# Designing an antibody Fv against archaeal ribosomal protein S8

The target is the archaeal 30S ribosomal protein S8.

Target sequence: MIMVNTLADALNVIKNAERARQKEVIVSPASKLIQRVLRIFQQHAYIGEFERYDDGRQGKFKVALLGRINQCEALLRLNYKFEQYEELERRLLPAPGLGIIILTTNEGIMTMSEADEKGIGGITLAYVY

Starting Fv, numbered sequentially along each chain: VH: QVQLQESGPGLVKPSETLSLTCTVSGFSVDDYNNHWVRQAPGKGLEWLGVIADEGITDYNTPFTSRLTISVDTSKNQFSLKLSSVTAADTAVYYCARGDLGSLDHWGQGTLVTVSS VL: EIVLTQSPDFQSVTPKEKVTITCRASQSIRTSLHWYQQKPDQSPKLLIKHASTLESGIPSRFSGSGSGTDFTLTINSLEAEDAATYYCQQSKDMRLTFGQGTKLEIK

A model of the two together, with the target as the first chain:
């Protein structure tokens, strides 16, 4: 069975809109997972404000683009232990301290840096730089 | 007011699939990580797996080939399917809500017996 | 794979006494350890979260301590109703594990 990955679709839409130098983009369908990932993108200044609006279904997000995303992708959902984070960062990000990796953990969705500070493992969701 | 309730058949034949549903109230199933835990008679607690945001799952290693956990947000439910069961799968099955790493609310548990 | 080893497996206890139960992790889990009480024919009940934080509604005679690999659950003045099996659980990894349990019985 082919599993639908709406996070991957959403990030591809954002990436393509960024490359086309658009000022905003519509992401659909909305979901709590996508909202939480976009909040982290916003908190790290990769995107501007975003808002959810009702389309009579699951909703959509309108996302302000800042031209600050060079690459973003959804990741394979793989379990990583806290001790593996340095290696994973070297493999996925272009340089130390550049970009972020986003995980789901027992304590919520957060950046790998936050999970590292807490000393907890997680499942990879996305990266951006 | 937070409640979790397991439901499903109490008797399953060997080699068949054990299927359970947890119905939750007092919270939205997609706002928490939700877990299945079992306890064989007279034994300790055994963690089976978790379902997190939008169907993200992780399973205890011995069960990765046999276990599927799923969620239905419209019904506020999450479910367990364990295939190819044997007598060793006889246990009380609990659903539980995860909050910041702890399991803060549990269902009452349901006994599932695997027998001919 | 984080293994949690509790000690003792069984303990016969007298009311009003101080009781300690230990949980040792096979690797550091910092404070990502939680304690549960399970009475016969009941679901587990959360007592202590994050090594030392008492869950709401739990009597103050229960306390937890420790970090890293060594953790302790303490009952400062045992009540008869505290006869139960106690489990520790780690949440450092997405994949949770429980200790094997410690059964307390009343003398």
């Amino acid at each position: 069975m082919i599993m639908v990955n709406t996070l991957a679709d959403a990030l591809n839409v954002i990436k393509n809109a960024e490359r086309a130098r658009q000022k905003e983009v519509i992401v659909s369908p909305a979901s709590k997972l996508i909202q939480r990932v976009l909040r982290i993108f916003q908190q790290h200044a990769y995107i501007g404000e975003f808002e959810r609006y009702d389309d009579g279904r699951q909703g959509k997000f309108k996302v302000a683009l800042l031209g600050r995303i060079n690459q973003c992708e959804a990741l394979l959902r793989l379990n990583y232990k806290f001790e593996q984070y340095e290696e994973l960062e070297r493999r996925l990000l272009p340089a130390p301290g550049l970009g972020i990796i986003i995980l789901t953990t027992n304590e919520g969705i957060m950046t790998m840096s936050e999970a590292d500070e807490k000393g907890i493992g997680g499942i990879t969701l996305a990266y951006v730089y | 007011q937070v409640q979790l309730q397991e439901s499903g058949p109490g008797l399953v034949k060997p080699s068949e699939t054990l299927s359970l549903t947890c119905t939750v109230s007092g919270f939205s199933v997609d706002d928490y990580n939700n877990h299945w835990v079992r306890q064989a008679p007279g034994k300790g607690l055994e963690w089976l797996g978790v379902i997190a945001d939008e169907g993200i799952t992780d399973y205890n290693t011995p069960f990765t080939s046999r276990l599927t956990i799923s969620v239905d947000t419209s019904k506020n439910q999450f479910s367990l399917k364990l295939s190819s069961v044997t007598a060793a799968d006889t246990a009380v099955y609990y659903c539980a809500r995860g909050d910041l790493g702890s399991l803060d609310h549990w269902g009452q548990g349901t006994l599932v017996t695997v027998s001919s | 794979e984080i293994v949690l080893t509790q000690s003792p497996d069984f303990q016969s206890v007298t009311p009003k006494e101080k009781v300690t139960i230990t949980c040792r992790a096979s690797q550091s889990i910092r404070t990502s350890l939680h304690w549960y009480q399970q009475k016969p024919d009941q679901s587990p009940k959360l007592l202590i979260k994050h090594a030392s934080t008492l869950e709401s509604g739990i009597p103050s005679r229960f306390s937890g301590s420790g970090s890293g690999t060594d953790f302790t659950l303490t009952i400062n003045s045992l009540e008869a109703e505290d006869a139960a099996t106690y489990y520790c659980q780690q949440s450092k990894d997405m994949r949770l594990t429980f200790g094997q349990g410690t059964k307390l019985e009343i003398k």

All structures and effects on binding described here are computed predictions, not laboratory measurements.

## Around the target's Thr105 and Asn106

What does the light-chain substitution M94Q do? In the starting design, this CDR-L3 methionine rests against the target's Thr105, Asn106 and Ile123.

The mutant underperforms the starting design by a wide margin in silico. No reliable binding arrangement is predicted, so the glutamine's contacts cannot be described. Glutamine is about as long as methionine, which suggests that the trouble lies in burying a polar amide beside the target's Ile123.

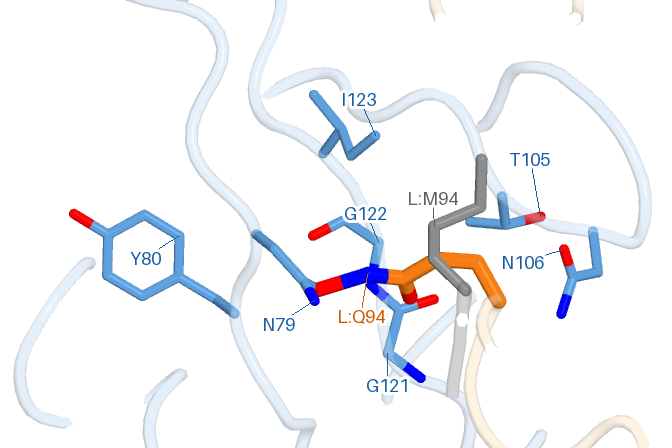
Light-chain M94Q, with the old side chain in gray, the new one in orange, and target residues including Thr105, Asn106 and Ile123 in blue. Only one of the repeated predictions is pictured each time, with dashes for its possible hydrogen bonds; the discussion ignores those that don't recur across predictions.

How does light-chain M94H fare? It puts a ring in place of the same methionine, next to the target's Thr105, Asn106 and Ile123.

In silico, this mutant also falls far below the starting design. Again the complex cannot be placed with confidence. Histidine is polar and less pliable than methionine, and may suit neither the chemistry nor the shape of this spot.

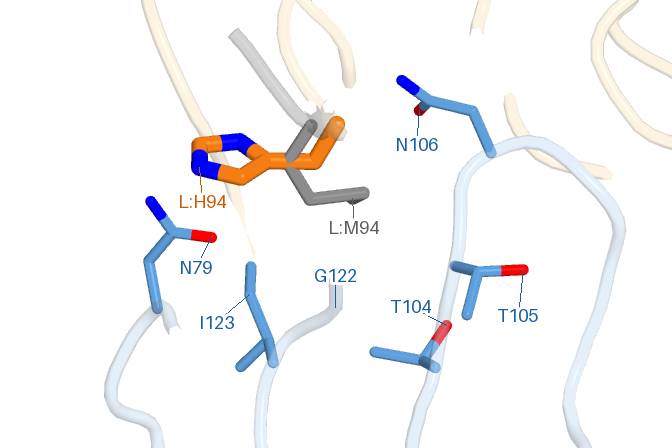
Light-chain M94H, shown with the target's Thr105, Asn106 and Ile123.

What follows from heavy-chain N33H? The CDR-H1 asparagine forms a hydrogen bond with the backbone of the target's Thr105.

This mutant outperforms the starting design in silico, and N33H is carried forward. The histidine only grazes the target's Thr104, Thr105 and Asn106. Meanwhile, heavy-chain Glu54 shifts from the target's Leu33 to Lys32, lying against it and hydrogen bonding to its backbone. The histidine's own contacts do not explain the gain, which may come from this adjustment nearby.

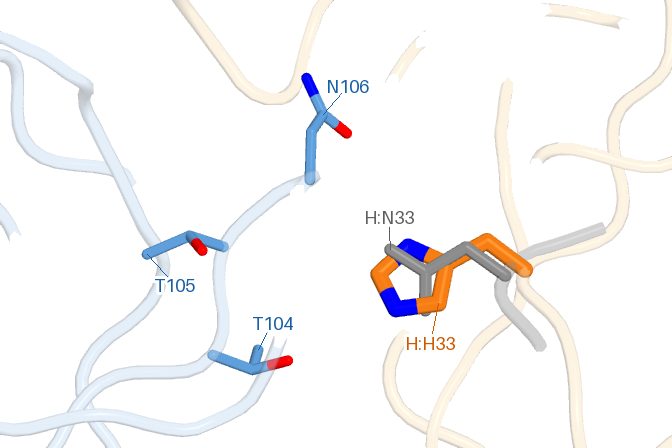
Heavy-chain N33H beside the target's Thr104, Thr105 and Asn106.

With N33H in place, what is the effect of light-chain M94L? The methionine now touches the target's Gly122 as well as Thr105, Asn106 and Ile123.

The mutant underperforms the best design so far in silico, so methionine stays. Leucine keeps the other neighbors but misses Gly122, and heavy-chain Asp53 loses its contacts with the target's Thr104 and Ile109. Taken together, the substitutions here suggest that hydrophobic character matters, and that methionine's long, unbranched shape adds a closer fit.

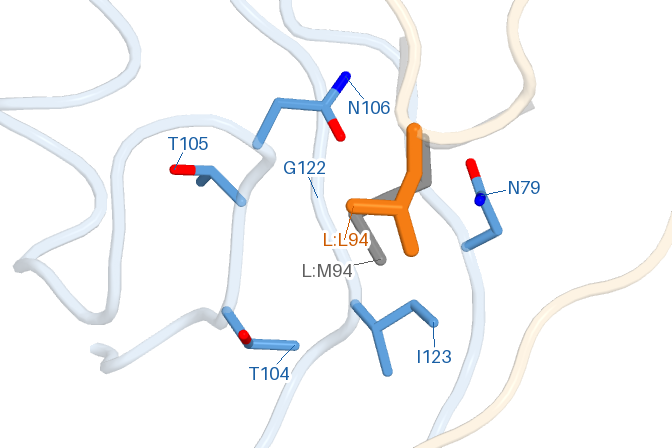
Light-chain M94L, with target residues including Asn106, Gly122 and Ile123.

## The surfaces facing CDR-H2 and CDR-L1

How does the design respond to heavy-chain D58L? This CDR-H2 aspartate hydrogen bonds to the target's Asn79 and lies against Ile123.

In silico, the mutant outperforms the best design so far, and D58L joins N33H. Leucine contacts both target residues without the hydrogen bond, although heavy-chain Ile56 loses touch with the target's Leu33 and Leu125. A nonpolar side chain is probably a better neighbor for Ile123 than a carboxylate, which is costly to strip of water.

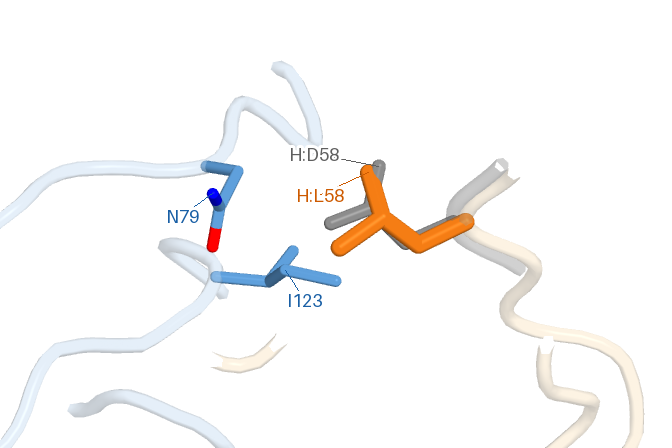
Heavy-chain D58L next to the target's Asn79 and Ile123.

What happens with light-chain R30S? The CDR-L1 arginine reaches the target's Gly119 and hydrogen bonds to the backbone of Glu117.

The mutant is about level with the best design so far in silico and is not kept. Serine makes no lasting contact with the target, while light-chain Lys92 gains a hydrogen bond to the backbone of the target's Gly119. That bond may offset the loss, or the arginine may contribute little.

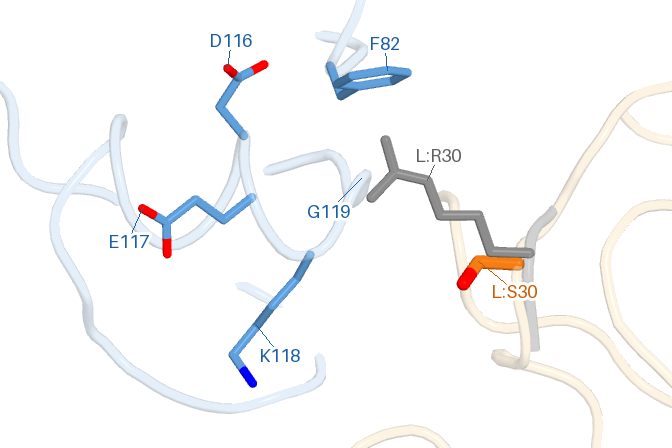
Light-chain R30S, shown with the target's Glu117, Lys118 and Gly119.

Where does heavy-chain E54N leave the design? At this stage, the CDR-H2 glutamate hydrogen bonds to the target's Ser31 and to the backbone of Lys32.

By a large margin, the mutant underperforms the best design so far in silico. The asparagine instead sits against the target's Leu33 and Ile109 and hydrogen bonds to Thr104. Heavy-chain Asp53 loses its own hold on Thr104 and Ile109, and heavy-chain Asp30 trades its salt bridge with the target's Lys32 for a backbone hydrogen bond. Glutamate, which is retained, likely has the reach and charge to suit the start of this target helix, where backbone NH groups tend to be exposed.

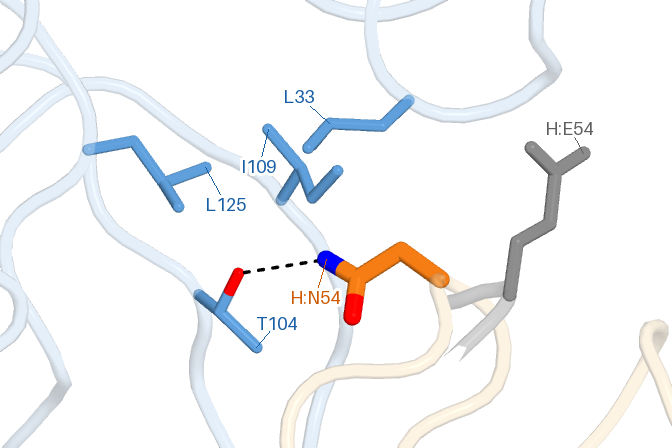
Heavy-chain E54N, with the old binder laid onto the new pose, near the target's Leu33, Thr104, Ile109 and Leu125.

What comes of light-chain S32Y? The small CDR-L1 serine only brushes the target's Glu107 and Ile120.

The mutant outperforms the best design so far in silico, so S32Y is kept. Tyrosine lies against the target's Glu107, Lys118 and Ile120 and hydrogen bonds to the Lys118 backbone. Light-chain Arg30 now bonds to that backbone too, and light-chain His50 bonds to the target's Glu107. The larger side chain plausibly fills space that serine leaves empty.

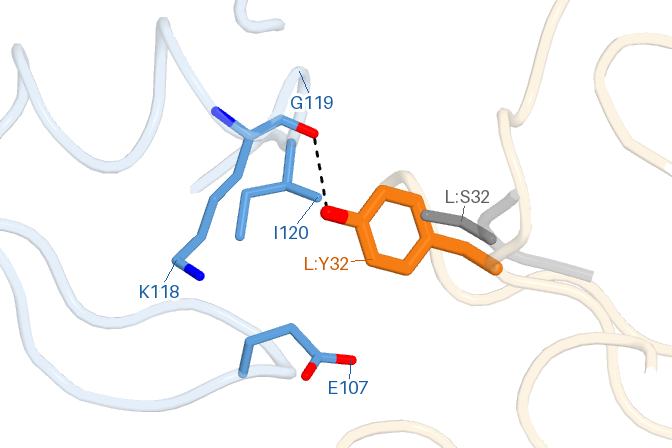
Light-chain S32Y among the target's Glu107, Lys118, Gly119 and Ile120.

How does light-chain R30K compare? The arginine now rests on the target's Lys118 and hydrogen bonds to the backbones of Glu117 and Lys118.

In silico, the mutant roughly matches the best design so far, and arginine stays. Lysine reproduces the same contacts, as another long hydrogen bond donor can. Since serine also makes little difference in the earlier design, this position appears tolerant.

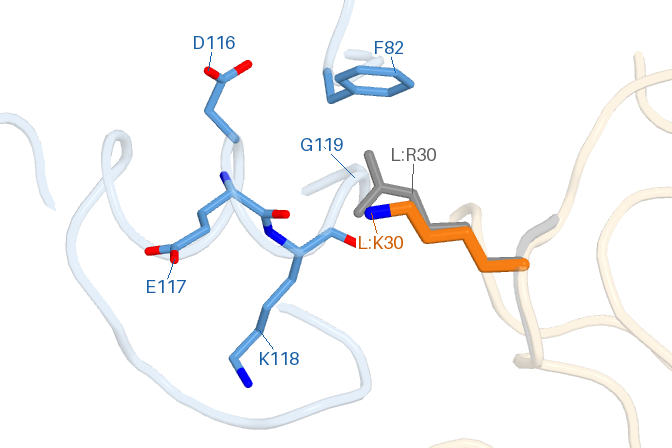
Light-chain R30K, with target residues including Glu117 and Lys118.

What does heavy-chain T57F bring? This CDR-H2 threonine has no consistent contact with the target.

The mutant performs about as well as the best design so far in silico and is not adopted. Phenylalanine reaches the target's Met3, and its CDR-H2 neighbors gain contacts, but heavy-chain Glu54 loses its hydrogen bonds to the backbones of the target's Lys32 and Leu33. The gains and losses may cancel.

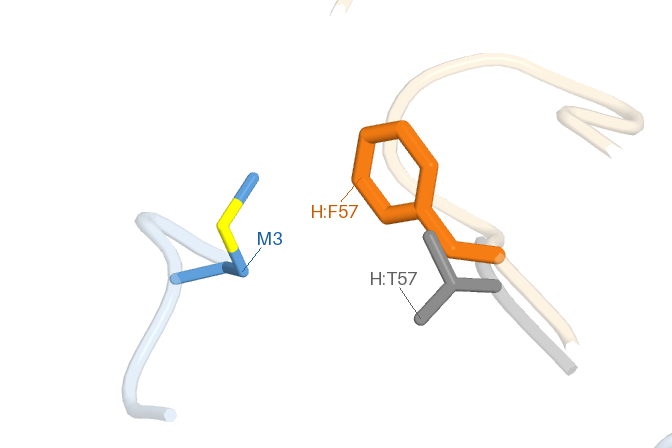
Heavy-chain T57F and the target's Met3.

## The CDR3 loops and the patch around the target's Glu107

What is the result of heavy-chain G101Y? This CDR-H3 glycine forms a backbone-to-backbone hydrogen bond with the target's Asn106.

The mutant heavily underperforms the best design so far in silico, and glycine remains. Tyrosine contacts the target's Glu107, but the backbone bond disappears, and light-chain Tyr32 and His50 both lose Glu107. Light-chain Ser91 also stops packing against the target's Asn106. The ring probably crowds a place where glycine lets the two backbones approach closely.

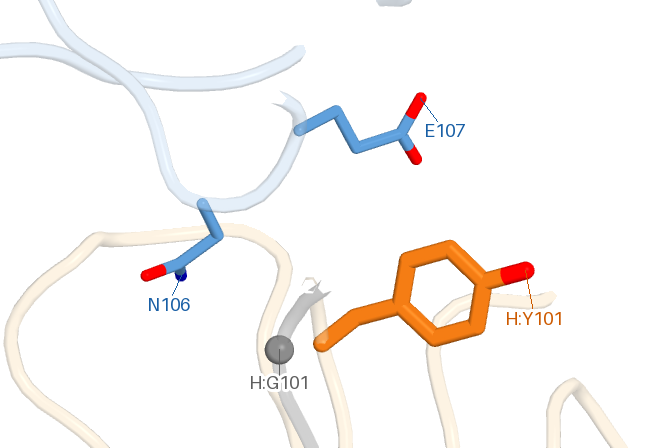
Heavy-chain G101Y beside the target's Asn106 and Glu107.

How does light-chain S91M turn out? The CDR-L3 serine sits against the target's Asn106 and hydrogen bonds to it through its own backbone.

Compared with the best design so far, the mutant underperforms in silico and is dropped. Methionine preserves both contacts, but heavy-chain Gly101 loses its bond to Asn106, light-chain Tyr32 leaves the target's Glu107, and light-chain Asp93 comes close to the like-charged Glu83 of the target. The added bulk seems to disturb its surroundings.

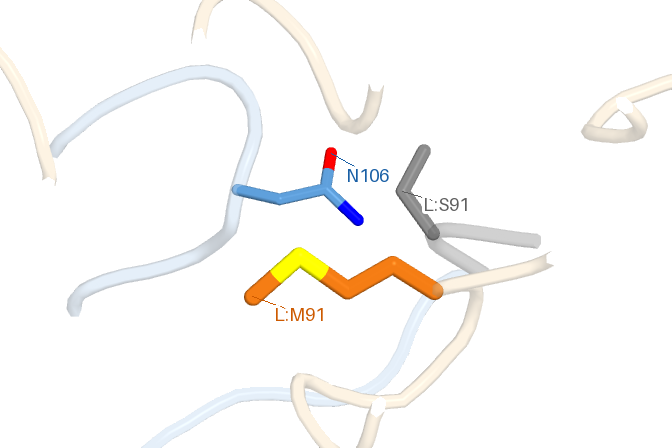
Light-chain S91M next to the target's Asn106.

What effect does light-chain R95Q have? This CDR-L3 arginine makes only glancing contact with the target's Asn79.

Little separates the mutant from the best design so far in silico, so arginine is retained. Glutamine has no persistent target contact. Heavy-chain Ile56 picks up the target's Thr104, while heavy-chain Leu58 loses Ile123. The arginine's charge appears to add little to predicted binding.

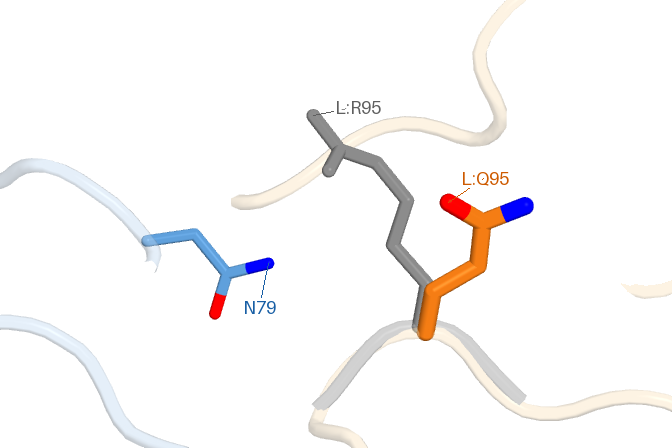
Light-chain R95Q, shown with the target's Asn79.

What happens with light-chain Y32M? The tyrosine contacts the target's Glu107, Lys118 and Ile120 and hydrogen bonds to the Lys118 backbone.

The mutant is on a par with the best design so far in silico, and tyrosine stays. Methionine touches only Ile120, and light-chain Arg30 loses its bond to the backbone of the target's Lys118. Because these losses cost so little, covering Ile120 with a sizeable side chain may be what matters most here.

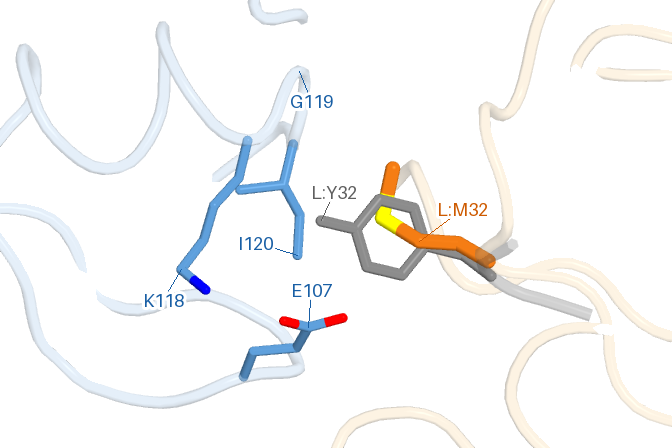
Light-chain Y32M among the target's Glu107, Lys118, Gly119 and Ile120.

## The whole interface

The best design overall carries heavy-chain N33H and D58L and light-chain S32Y. It far outperforms the starting design in silico, and its interface is predicted with confidence.

Final sequences: VH: QVQLQESGPGLVKPSETLSLTCTVSGFSVDDYHNHWVRQAPGKGLEWLGVIADEGITLYNTPFTSRLTISVDTSKNQFSLKLSSVTAADTAVYYCARGDLGSLDHWGQGTLVTVSS VL: EIVLTQSPDFQSVTPKEKVTITCRASQSIRTYLHWYQQKPDQSPKLLIKHASTLESGIPSRFSGSGSGTDFTLTINSLEAEDAATYYCQQSKDMRLTFGQGTKLEIK

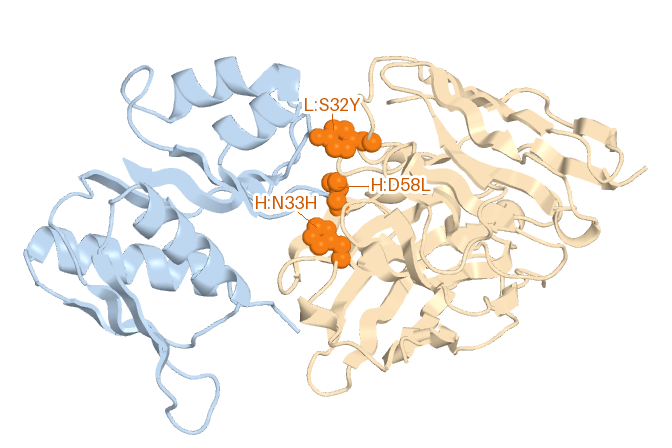
The final complex, with the target in pale blue, the binder in pale orange, and the side chains that differ from the start as orange spheres.

The predictions favor a close fit around the target's Asn106, which is held by backbone hydrogen bonds from heavy-chain Gly101 and light-chain Ser91 and Asp93. Gly101 and Ser91 do best left small. Next to them, light-chain Met94 covers the target's Thr105, Asn106, Gly122 and Ile123, and is preferred to leucine and strongly preferred to glutamine or histidine.

On the heavy chain, the predictions favor nonpolar Leu58 alongside Ile56 over the target's Ile123, and His33 over asparagine, though for no clear reason. Glu54 is favored at the start of the helix bearing the target's Lys32. Heavy-chain Asp30, Asp31 and Asp53 form modelled salt bridges with the target's Lys32 or Arg36, but no mutant tests them directly. On the light chain, position 32 suits a large side chain, tyrosine or methionine, that reaches the target's Ile120.

Light-chain positions 30 and 95 and heavy-chain position 57 tolerate the substitutions tried, without predicted gain. What the predictions disfavor is added bulk beside the target's Asn106, a polar replacement for light-chain Met94, and a shorter, neutral amide in place of heavy-chain Glu54.